Designing a nanobody against a YciI family protein

The target is a YciI family protein from Amycolatopsis, possibly a single domain of it. The binding site lies mostly on helices, with contributions from strands and a loop.

Target sequence: MWYLTIQRWTGDRQKALSELVEDHLAWMAEQLRAGNVLLAGPSADMELGIVVFRAENQAEADELCRADPFVAAGYREFDLIAWDVHQLFGVNASRLPPRTGNSTGPGS

Starting nanobody: QVQLVESGGGSVQAGGSLRLSCAASGQPLSRLGLGWFRQAPGKEREGVAALLPSFDFTYYADSVKGRFTVSLDNAKNTVYLQMNSLKPEDTALYYCAAVGALGFRRLLQGKYAYWGQGTQVTVSA

Computed backbone of the complex, before any changes:
Amino acid sequence: MWYLTIQRWTGDRQKALSELVEDHLAWMAEQLRAGNVLLAGPSADMELGIVVFRAENQAEADELCRADPFVAAGYREFDLIAWDVHQLFGVNASRLPPRTGNSTGPGS
Amino acid sequence: QVQLVESGGGSVQAGGSLRLSCAASGQPLSRLGLGWFRQAPGKEREGVAALLPSFDFTYYADSVKGRFTVSLDNAKNTVYLQMNSLKPEDTALYYCAAVGALGFRRLLQGKYAYWGQGTQVTVSA
Repeated sequence: MWYLTIQRWTGDRQKALSELVEDHLAWMAEQLRAGNVLLAGPSADMELGIVVFRAENQAEADELCRADPFVAAGYREFDLIAWDVHQLFGVNASRLPPRTGNSTGPGS
Repeated sequence: QVQLVESGGGSVQAGGSLRLSCAASGQPLSRLGLGWFRQAPGKEREGVAALLPSFDFTYYADSVKGRFTVSLDNAKNTVYLQMNSLKPEDTALYYCAAVGALGFRRLLQGKYAYWGQGTQVTVSA
């Protein structure tokens, strides 16, 4: 099952970053290595963290989100959406189509 | 692969200003953790500033806080170090360094995978 989480700052952002950003990055790197995360990044205005990931059920998805050091320390809150994904492009190739400029390839 | 090219070094008198540039290529700044480092003759290399653009996060060494400021130009994929109120103790070879953002560790004492060749800053008394 796919899940979408949207994370928002609720505490002192500068303090959270100074104290916990390394732990947060380690937590994210572990989720990537475990194969849980498909997409991650901030919104363009930097106000939100957005992650698309997989879990067995909503209880597991919730537990993964709560293990984020920013969330665990109370600096961020999250929304969690179970996402029934109907359309997916390039997933079996582990690639997304290029939006602009492309490496050379046959028939492109 | 990330390539880094520093520029903007030179000689100034104490109290003067310089702006260093670090042009990155190969990856956008949003995917990088970056650091400014310096090494004076006979001393160990030390961190001056650490930055994580994806969080709009910057951290400064106490010795430069309030005098040095980092800024970014995402369109040029370039990081700047504005150095004001320069002191003779700031004389060093200055380096820009980068790592993938998820490898950003230890703030001013981090390990970095990509390094520029450095640009010399000399501050006269």

All structures and binding outcomes here are computed predictions, not measurements. Numbering is sequential along each chain and follows no antibody scheme.

At the start, the binder's CDR2 loop sets Phe55 against the target's Trp9, Leu17, Val21, His24 and Phe70, and Phe57 against target Leu17 and Ser18. In CDR3, Leu102 meets target Met28, Ala29 and Leu32, Phe104 rests on target Leu25, and Arg106 forms a backbone hydrogen bond with target Glu22. Every change is made in the binder, and each design is built from and compared with the running best, initially this nanobody.

1. Problem: May I ask whether alanine in place of Pro53, isoleucine in place of Phe57 and glutamine in place of Phe104 are bad news for binding? Solution: Yes, predictions make them very bad news. Pro53 only grazes target Met46, but the two rings cover target Leu17, Ser18 and Leu25. No reliable pose emerges, perhaps because that nonpolar cover shrinks.

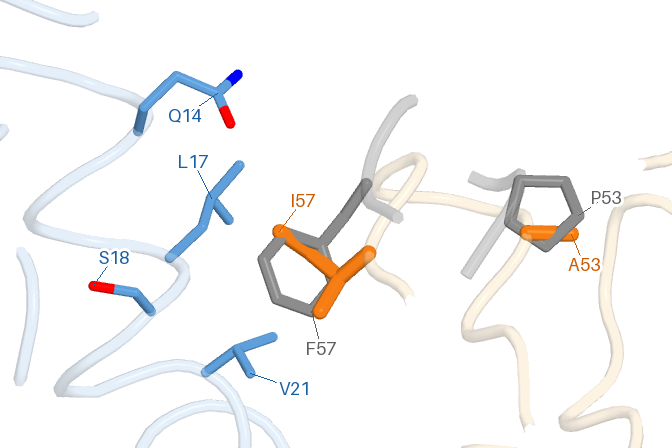
Isoleucine in place of Phe57 and alanine in place of Pro53, with old side chains gray, new ones orange and target Leu17, Ser18 and Val21 blue. Only one of the repeated predictions is pictured each time, with dashes for its possible hydrogen bonds; the description keeps to bonds found in a majority of the models.

2. Problem: How do proline in place of Phe55 and phenylalanine in place of Leu102 alter the interaction? Solution: The predicted interaction is greatly diminished, with no dependable pose. Proline removes the ring nestled among the target's aromatic and aliphatic residues and constrains the backbone, while phenylalanine may crowd target Ala29 and Leu32. Either could be responsible.

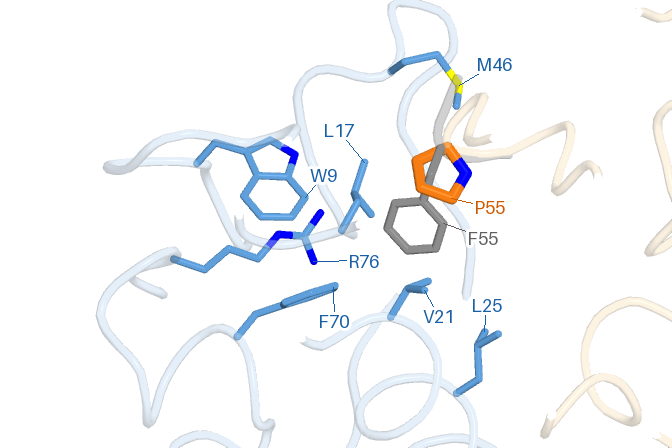
Proline in place of Phe55, with target Trp9, Leu17, Val21 and Phe70.

3. Problem: Is isoleucine in place of Pro53, with phenylalanine in place of Leu107, a gain or a loss for binding? Solution: Seemingly a large loss, as modelled. The original residues only brush target Met46 and Glu22, respectively, so contacts do not explain why the binder cannot be confidently placed. Altered loop shape is one possibility.

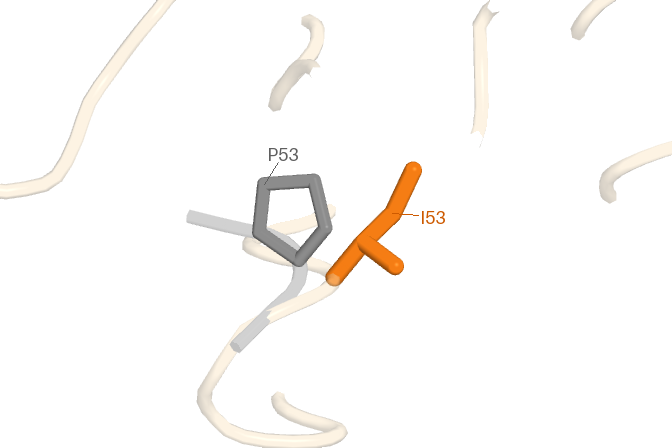
Isoleucine in place of Pro53, with no target residue close enough to draw.

4. Problem: What affinity change is expected from serine in place of Arg105, lysine in place of Arg106 and glycine in place of Ala113? Solution: A predicted decrease, with no trustworthy pose. Arg105 skims target Glu22, Leu25 and Ala26, Arg106 bonds to that glutamate, and Ala113 has no steady partner. Lysine could keep a backbone bond, so a more flexible CDR3 may be the cause.

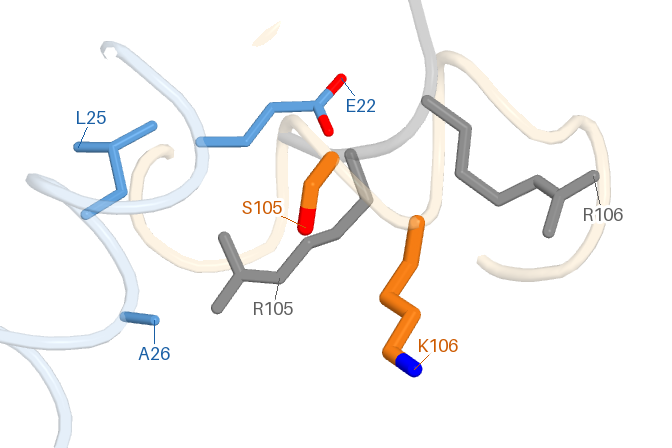
Serine in place of Arg105 and lysine in place of Arg106, with target Glu22, Leu25 and Ala26.

5. Problem: What is the effect on binding of valine in place of both Leu102 and Phe104, with lysine in place of Arg105? Solution: Negative, and strongly so in the prediction. No convincing pose remains. Short, branched valines may fail to reach the target's surface from Leu25 to Leu32, or may distort CDR3; lysine's share is unknown.

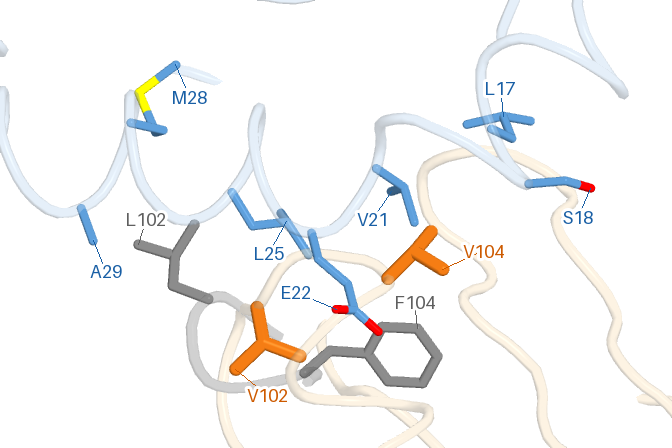
Valine in place of Leu102 and Phe104, overlaid on the earlier pose with target Leu25, Met28 and Ala29.

6. Problem: Should glycine in place of Ser54, aspartate in place of Phe55 and tryptophan in place of Phe57 be avoided? Solution: Together, yes: predicted binding drops sharply and the pose is uncertain. Ser54 only grazes target Pro42 and Met46. Likelier causes are a charge in Phe55's largely nonpolar niche and extra bulk against target Leu17 and Ser18.

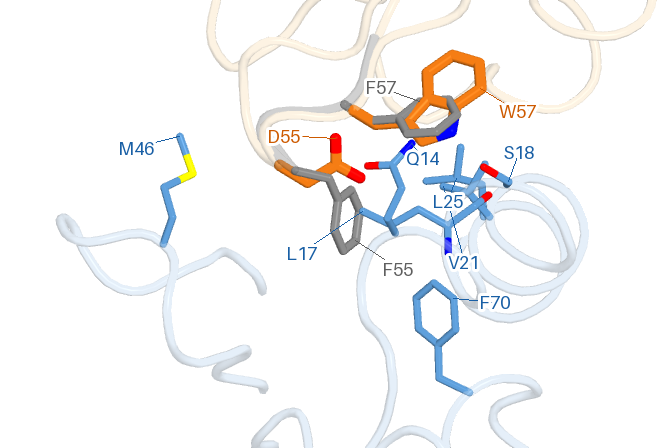
Aspartate in place of Phe55 and tryptophan in place of Phe57, overlaid on the earlier pose with target Leu17, Val21 and Phe70.

7. Problem: Are tyrosine in place of Phe57, aspartate in place of Leu102 and glutamate in place of Phe104 bad news for binding? Solution: No, they are predicted to be good news. Tyr57 keeps target Leu17 and Ser18 and adds Val21. Asp102 trades leucine's packing for a backbone hydrogen bond to target Arg33, and Glu104 has no steady contact. The binder's Leu52 and Arg105 now cover target Leu25, and its Asp56 meets target Met46, suggesting that the interface resettles. All three changes enter the running best.

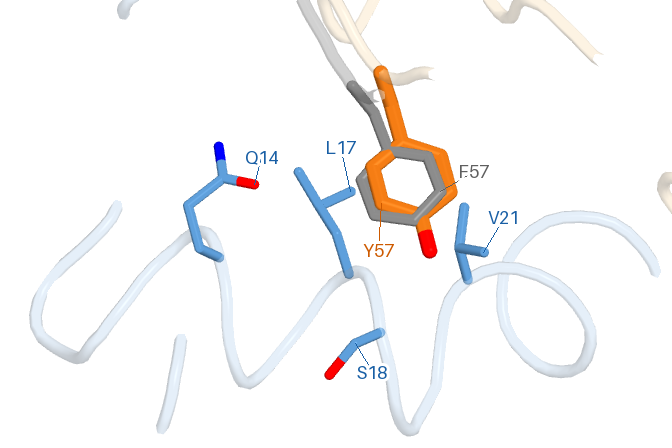
Tyrosine in place of Phe57, with target Leu17, Ser18 and Val21.

8. Problem: How do phenylalanine in place of Tyr57, leucine in place of Asp102 and aspartate in place of Ala113 alter the interaction? Solution: The modelled interaction is enhanced. Phe57 keeps tyrosine's partners, so the hydroxyl seems dispensable. Leu102 retains the backbone bond to target Arg33 and adds nonpolar contact with target Leu32, a plausible benefit. Position 113 still lacks steady contact, leaving its contribution unclear. This design becomes the running best.

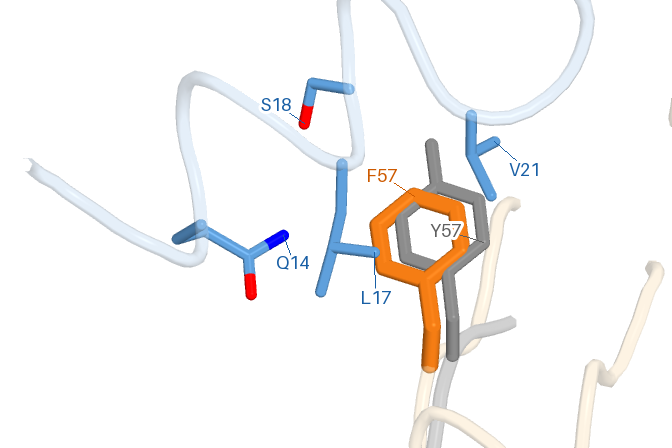
Phenylalanine in place of Tyr57, with target Leu17, Ser18 and Val21.

9. Problem: Would you call tyrosine in place of Arg31, leucine in place of Phe55 and tyrosine in place of Asp56 a gain or a loss? Solution: A large predicted loss, without a reliable pose. Arg31, in CDR1, has no steady target partner. Leucine is nonpolar but may fill Phe55's niche poorly, and tyrosine may crowd target Met46, where Asp56 rests.

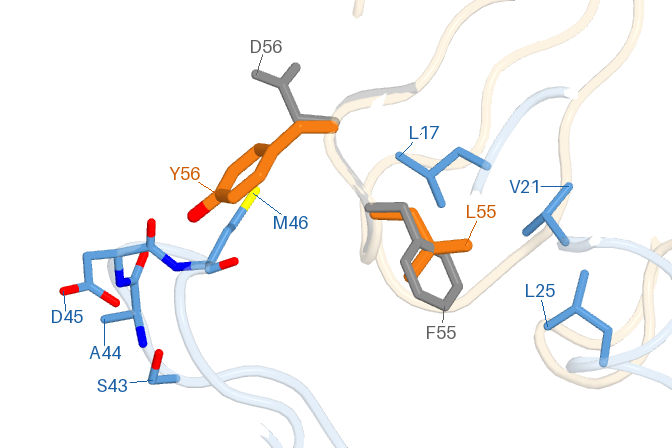
Tyrosine in place of Asp56 and leucine in place of Phe55, overlaid on the earlier pose with target Leu17, Val21 and Met46.

10. Problem: What affinity change is expected from glutamate in place of Arg31, lysine in place of Ser54 and histidine in place of Phe55? Solution: A steep computed decrease, with placement uncertain. Histidine keeps a ring but may be too polar beside target Trp9 and Phe70. Long, charged lysine may also fit badly where Ser54 now meets target Pro42.

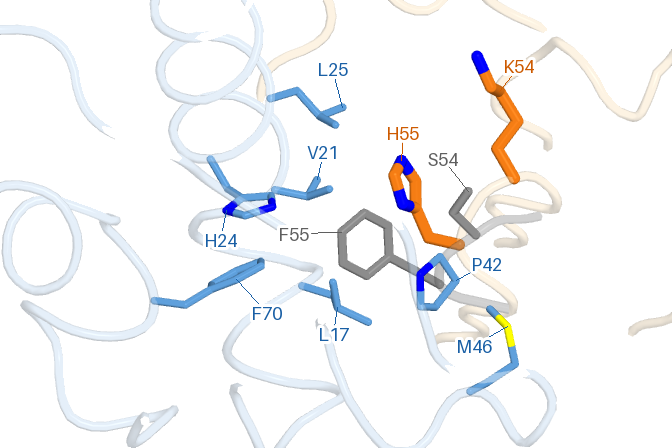
Histidine in place of Phe55 and lysine in place of Ser54, with target His24, Pro42 and Phe70.

11. Problem: How do methionine in place of Leu102 and aspartate in place of Glu104 affect binding? Solution: Positively, by prediction. Met102 keeps target Leu32 and the backbone bond to target Arg33, and now also lies against that arginine, perhaps through its longer, flexible chain. Position 104 stays acidic and without steady contact, while Asp56 loses its packing against target Met46. Both changes join the running best.

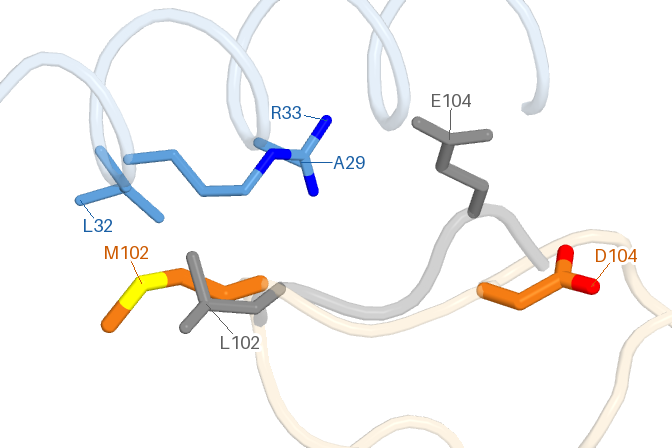
Methionine in place of Leu102 and aspartate in place of Glu104, with target Ala29, Leu32 and Arg33.

12. Problem: Should tyrosine in place of both Met102 and Arg105, with phenylalanine in place of Leu107, be avoided? Solution: Yes, predicted binding falls greatly. Tyr102 leaves target Leu32 and Arg33 for target Met28, Ala40 and Gly41, while Tyr105 keeps target Leu25. Phe107 touches target Val21 and Glu22 but lacks the backbone bond to Glu22 that Leu107 makes in the running best. Asp56 regains target Met46 and Leu52 loses target Val21. The lost hydrogen bonds may outweigh the new packing.

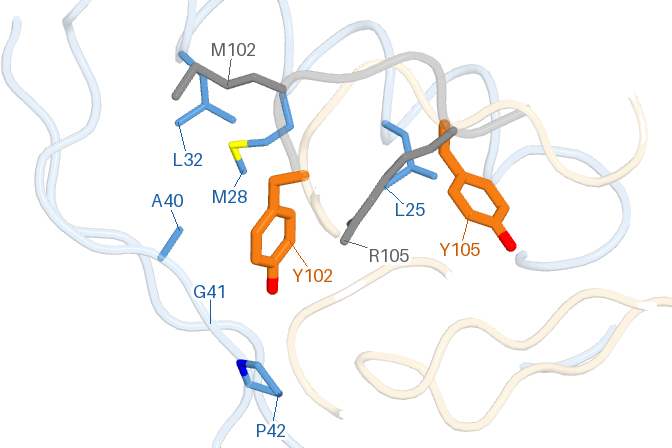
Tyrosine in place of Met102 and Arg105, with target Leu25, Met28 and Ala40 and the old binder overlaid on the new pose.

13. Problem: Are glycine in place of Phe57, lysine in place of Arg105 and glutamine in place of Leu107 bad news for binding? Solution: Yes, very bad news as computed, with no credible pose. Glycine has no side chain to cover target Leu17, Ser18 and Val21, a likely cost. The CDR3 changes may also disturb contacts with target Leu25 and Glu22.

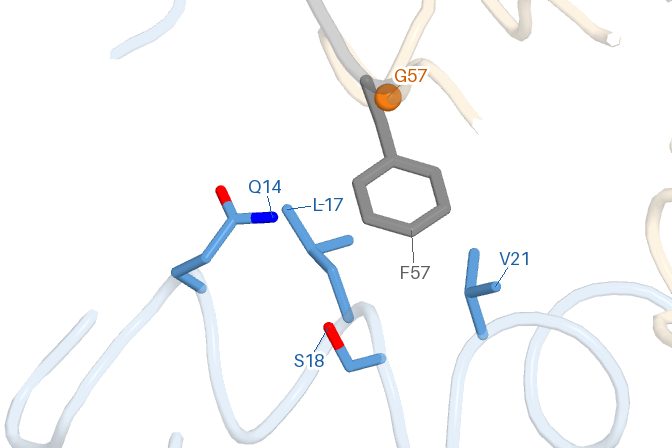
Glycine in place of Phe57, overlaid on the earlier pose with target Leu17, Ser18 and Val21.

14. Problem: How do glutamate in place of Phe57 and tryptophan in place of Ala101 alter the interaction? Solution: The predicted interaction is much diminished, and its geometry is unresolved. Glutamate would bring charge to the target's nonpolar Leu17 and Val21. Tryptophan may not fit in CDR3, where little Ala101 just brushes target Ala29 and Leu32.

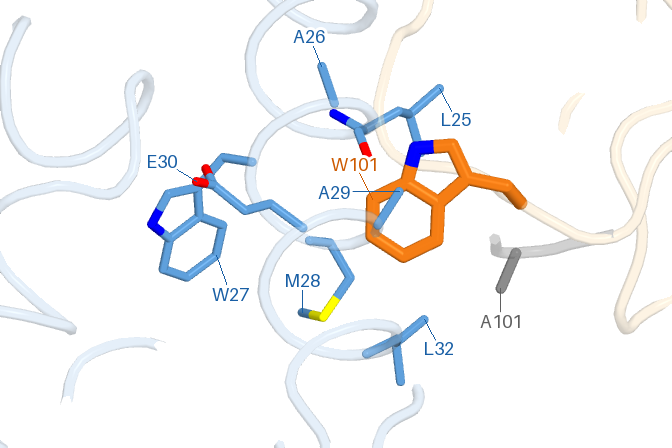
Tryptophan in place of Ala101, overlaid on the earlier pose with target Leu25, Ala29 and Leu32.

15. Problem: In your view, is glycine in place of Asp56, with leucine in place of Arg105, a gain or a loss? Solution: A large modelled loss. Arg105 rests on target Leu25, whereas Leu105 only skims it and target Glu22. Gly56 grazes target Met46, where aspartate has no steady contact. Leu52 also loses target Leu25, and Met102 loses both its bond and its packing with target Arg33, suggesting that the disturbance spreads.

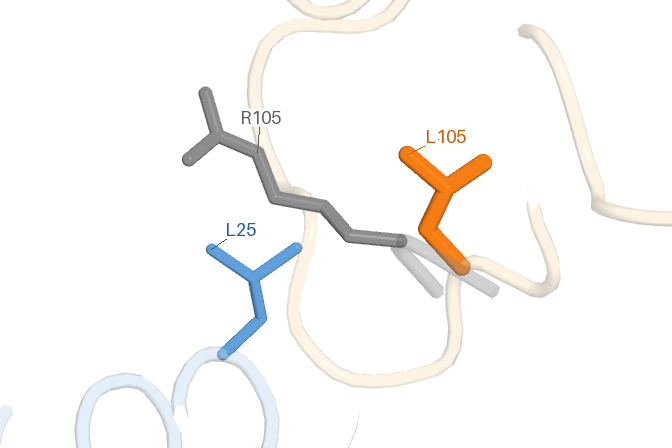
Leucine in place of Arg105, with target Leu25.

16. Problem: What affinity change is expected from phenylalanine in place of Leu52, tyrosine in place of Phe55 and leucine in place of Phe57? Solution: A large predicted decrease, with no dependable pose. All three original residues converge on target Val21. Extra bulk at 52, a hydroxyl at 55 or the missing ring at 57 could each spoil that shared fit.

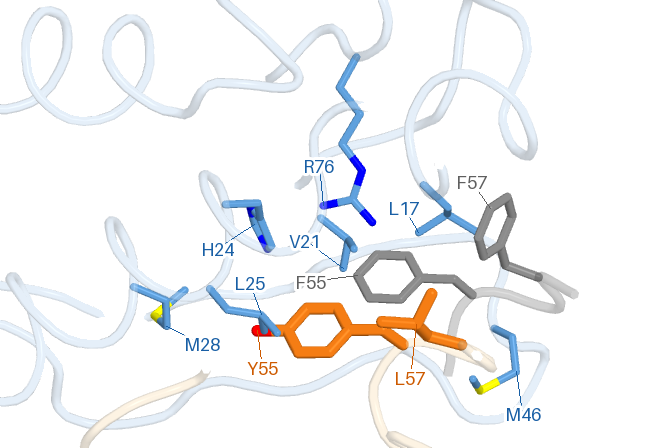
Tyrosine in place of Phe55 and leucine in place of Phe57, with target Leu17, Val21 and His24.

The overall best is design 11, which has a confident modelled interface and is predicted to bind far better than the start. It carries methionine in place of Leu102 and aspartate in place of both Phe104 and Ala113.

Final sequence: QVQLVESGGGSVQAGGSLRLSCAASGQPLSRLGLGWFRQAPGKEREGVAALLPSFDFTYYADSVKGRFTVSLDNAKNTVYLQMNSLKPEDTALYYCAAVGAMGDRRLLQGKYDYWGQGTQVTVSA

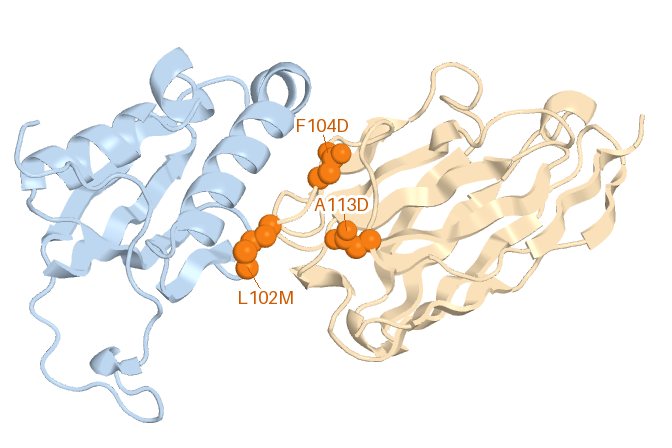
The whole final complex, with the target pale blue, the binder pale orange and side chains that differ from the start as orange spheres.

Against this target, the predictions favor a nonpolar CDR2 face: Phe55 in the niche around target Trp9 and Phe70, phenylalanine or tyrosine at 57 over target Leu17 and Val21, Leu52 against target Val21 and Leu25, and small Ser54 beside target Pro42. In CDR3, they favor a flexible nonpolar residue such as methionine at 102, reaching target Leu32 with a backbone bond to target Arg33. They also favor keeping Arg105 on target Leu25, and Arg106 and Leu107 at target Glu22. Acidic residues are accommodated at 104 and 113, where they make no steady contact.

The predictions disfavor designs that replace Phe55 or Pro53, remove the ring at 57, put aromatic bulk at 101 or 102, or exchange Arg105. Each of these changes is tested only alongside others, so its individual cost remains an inference.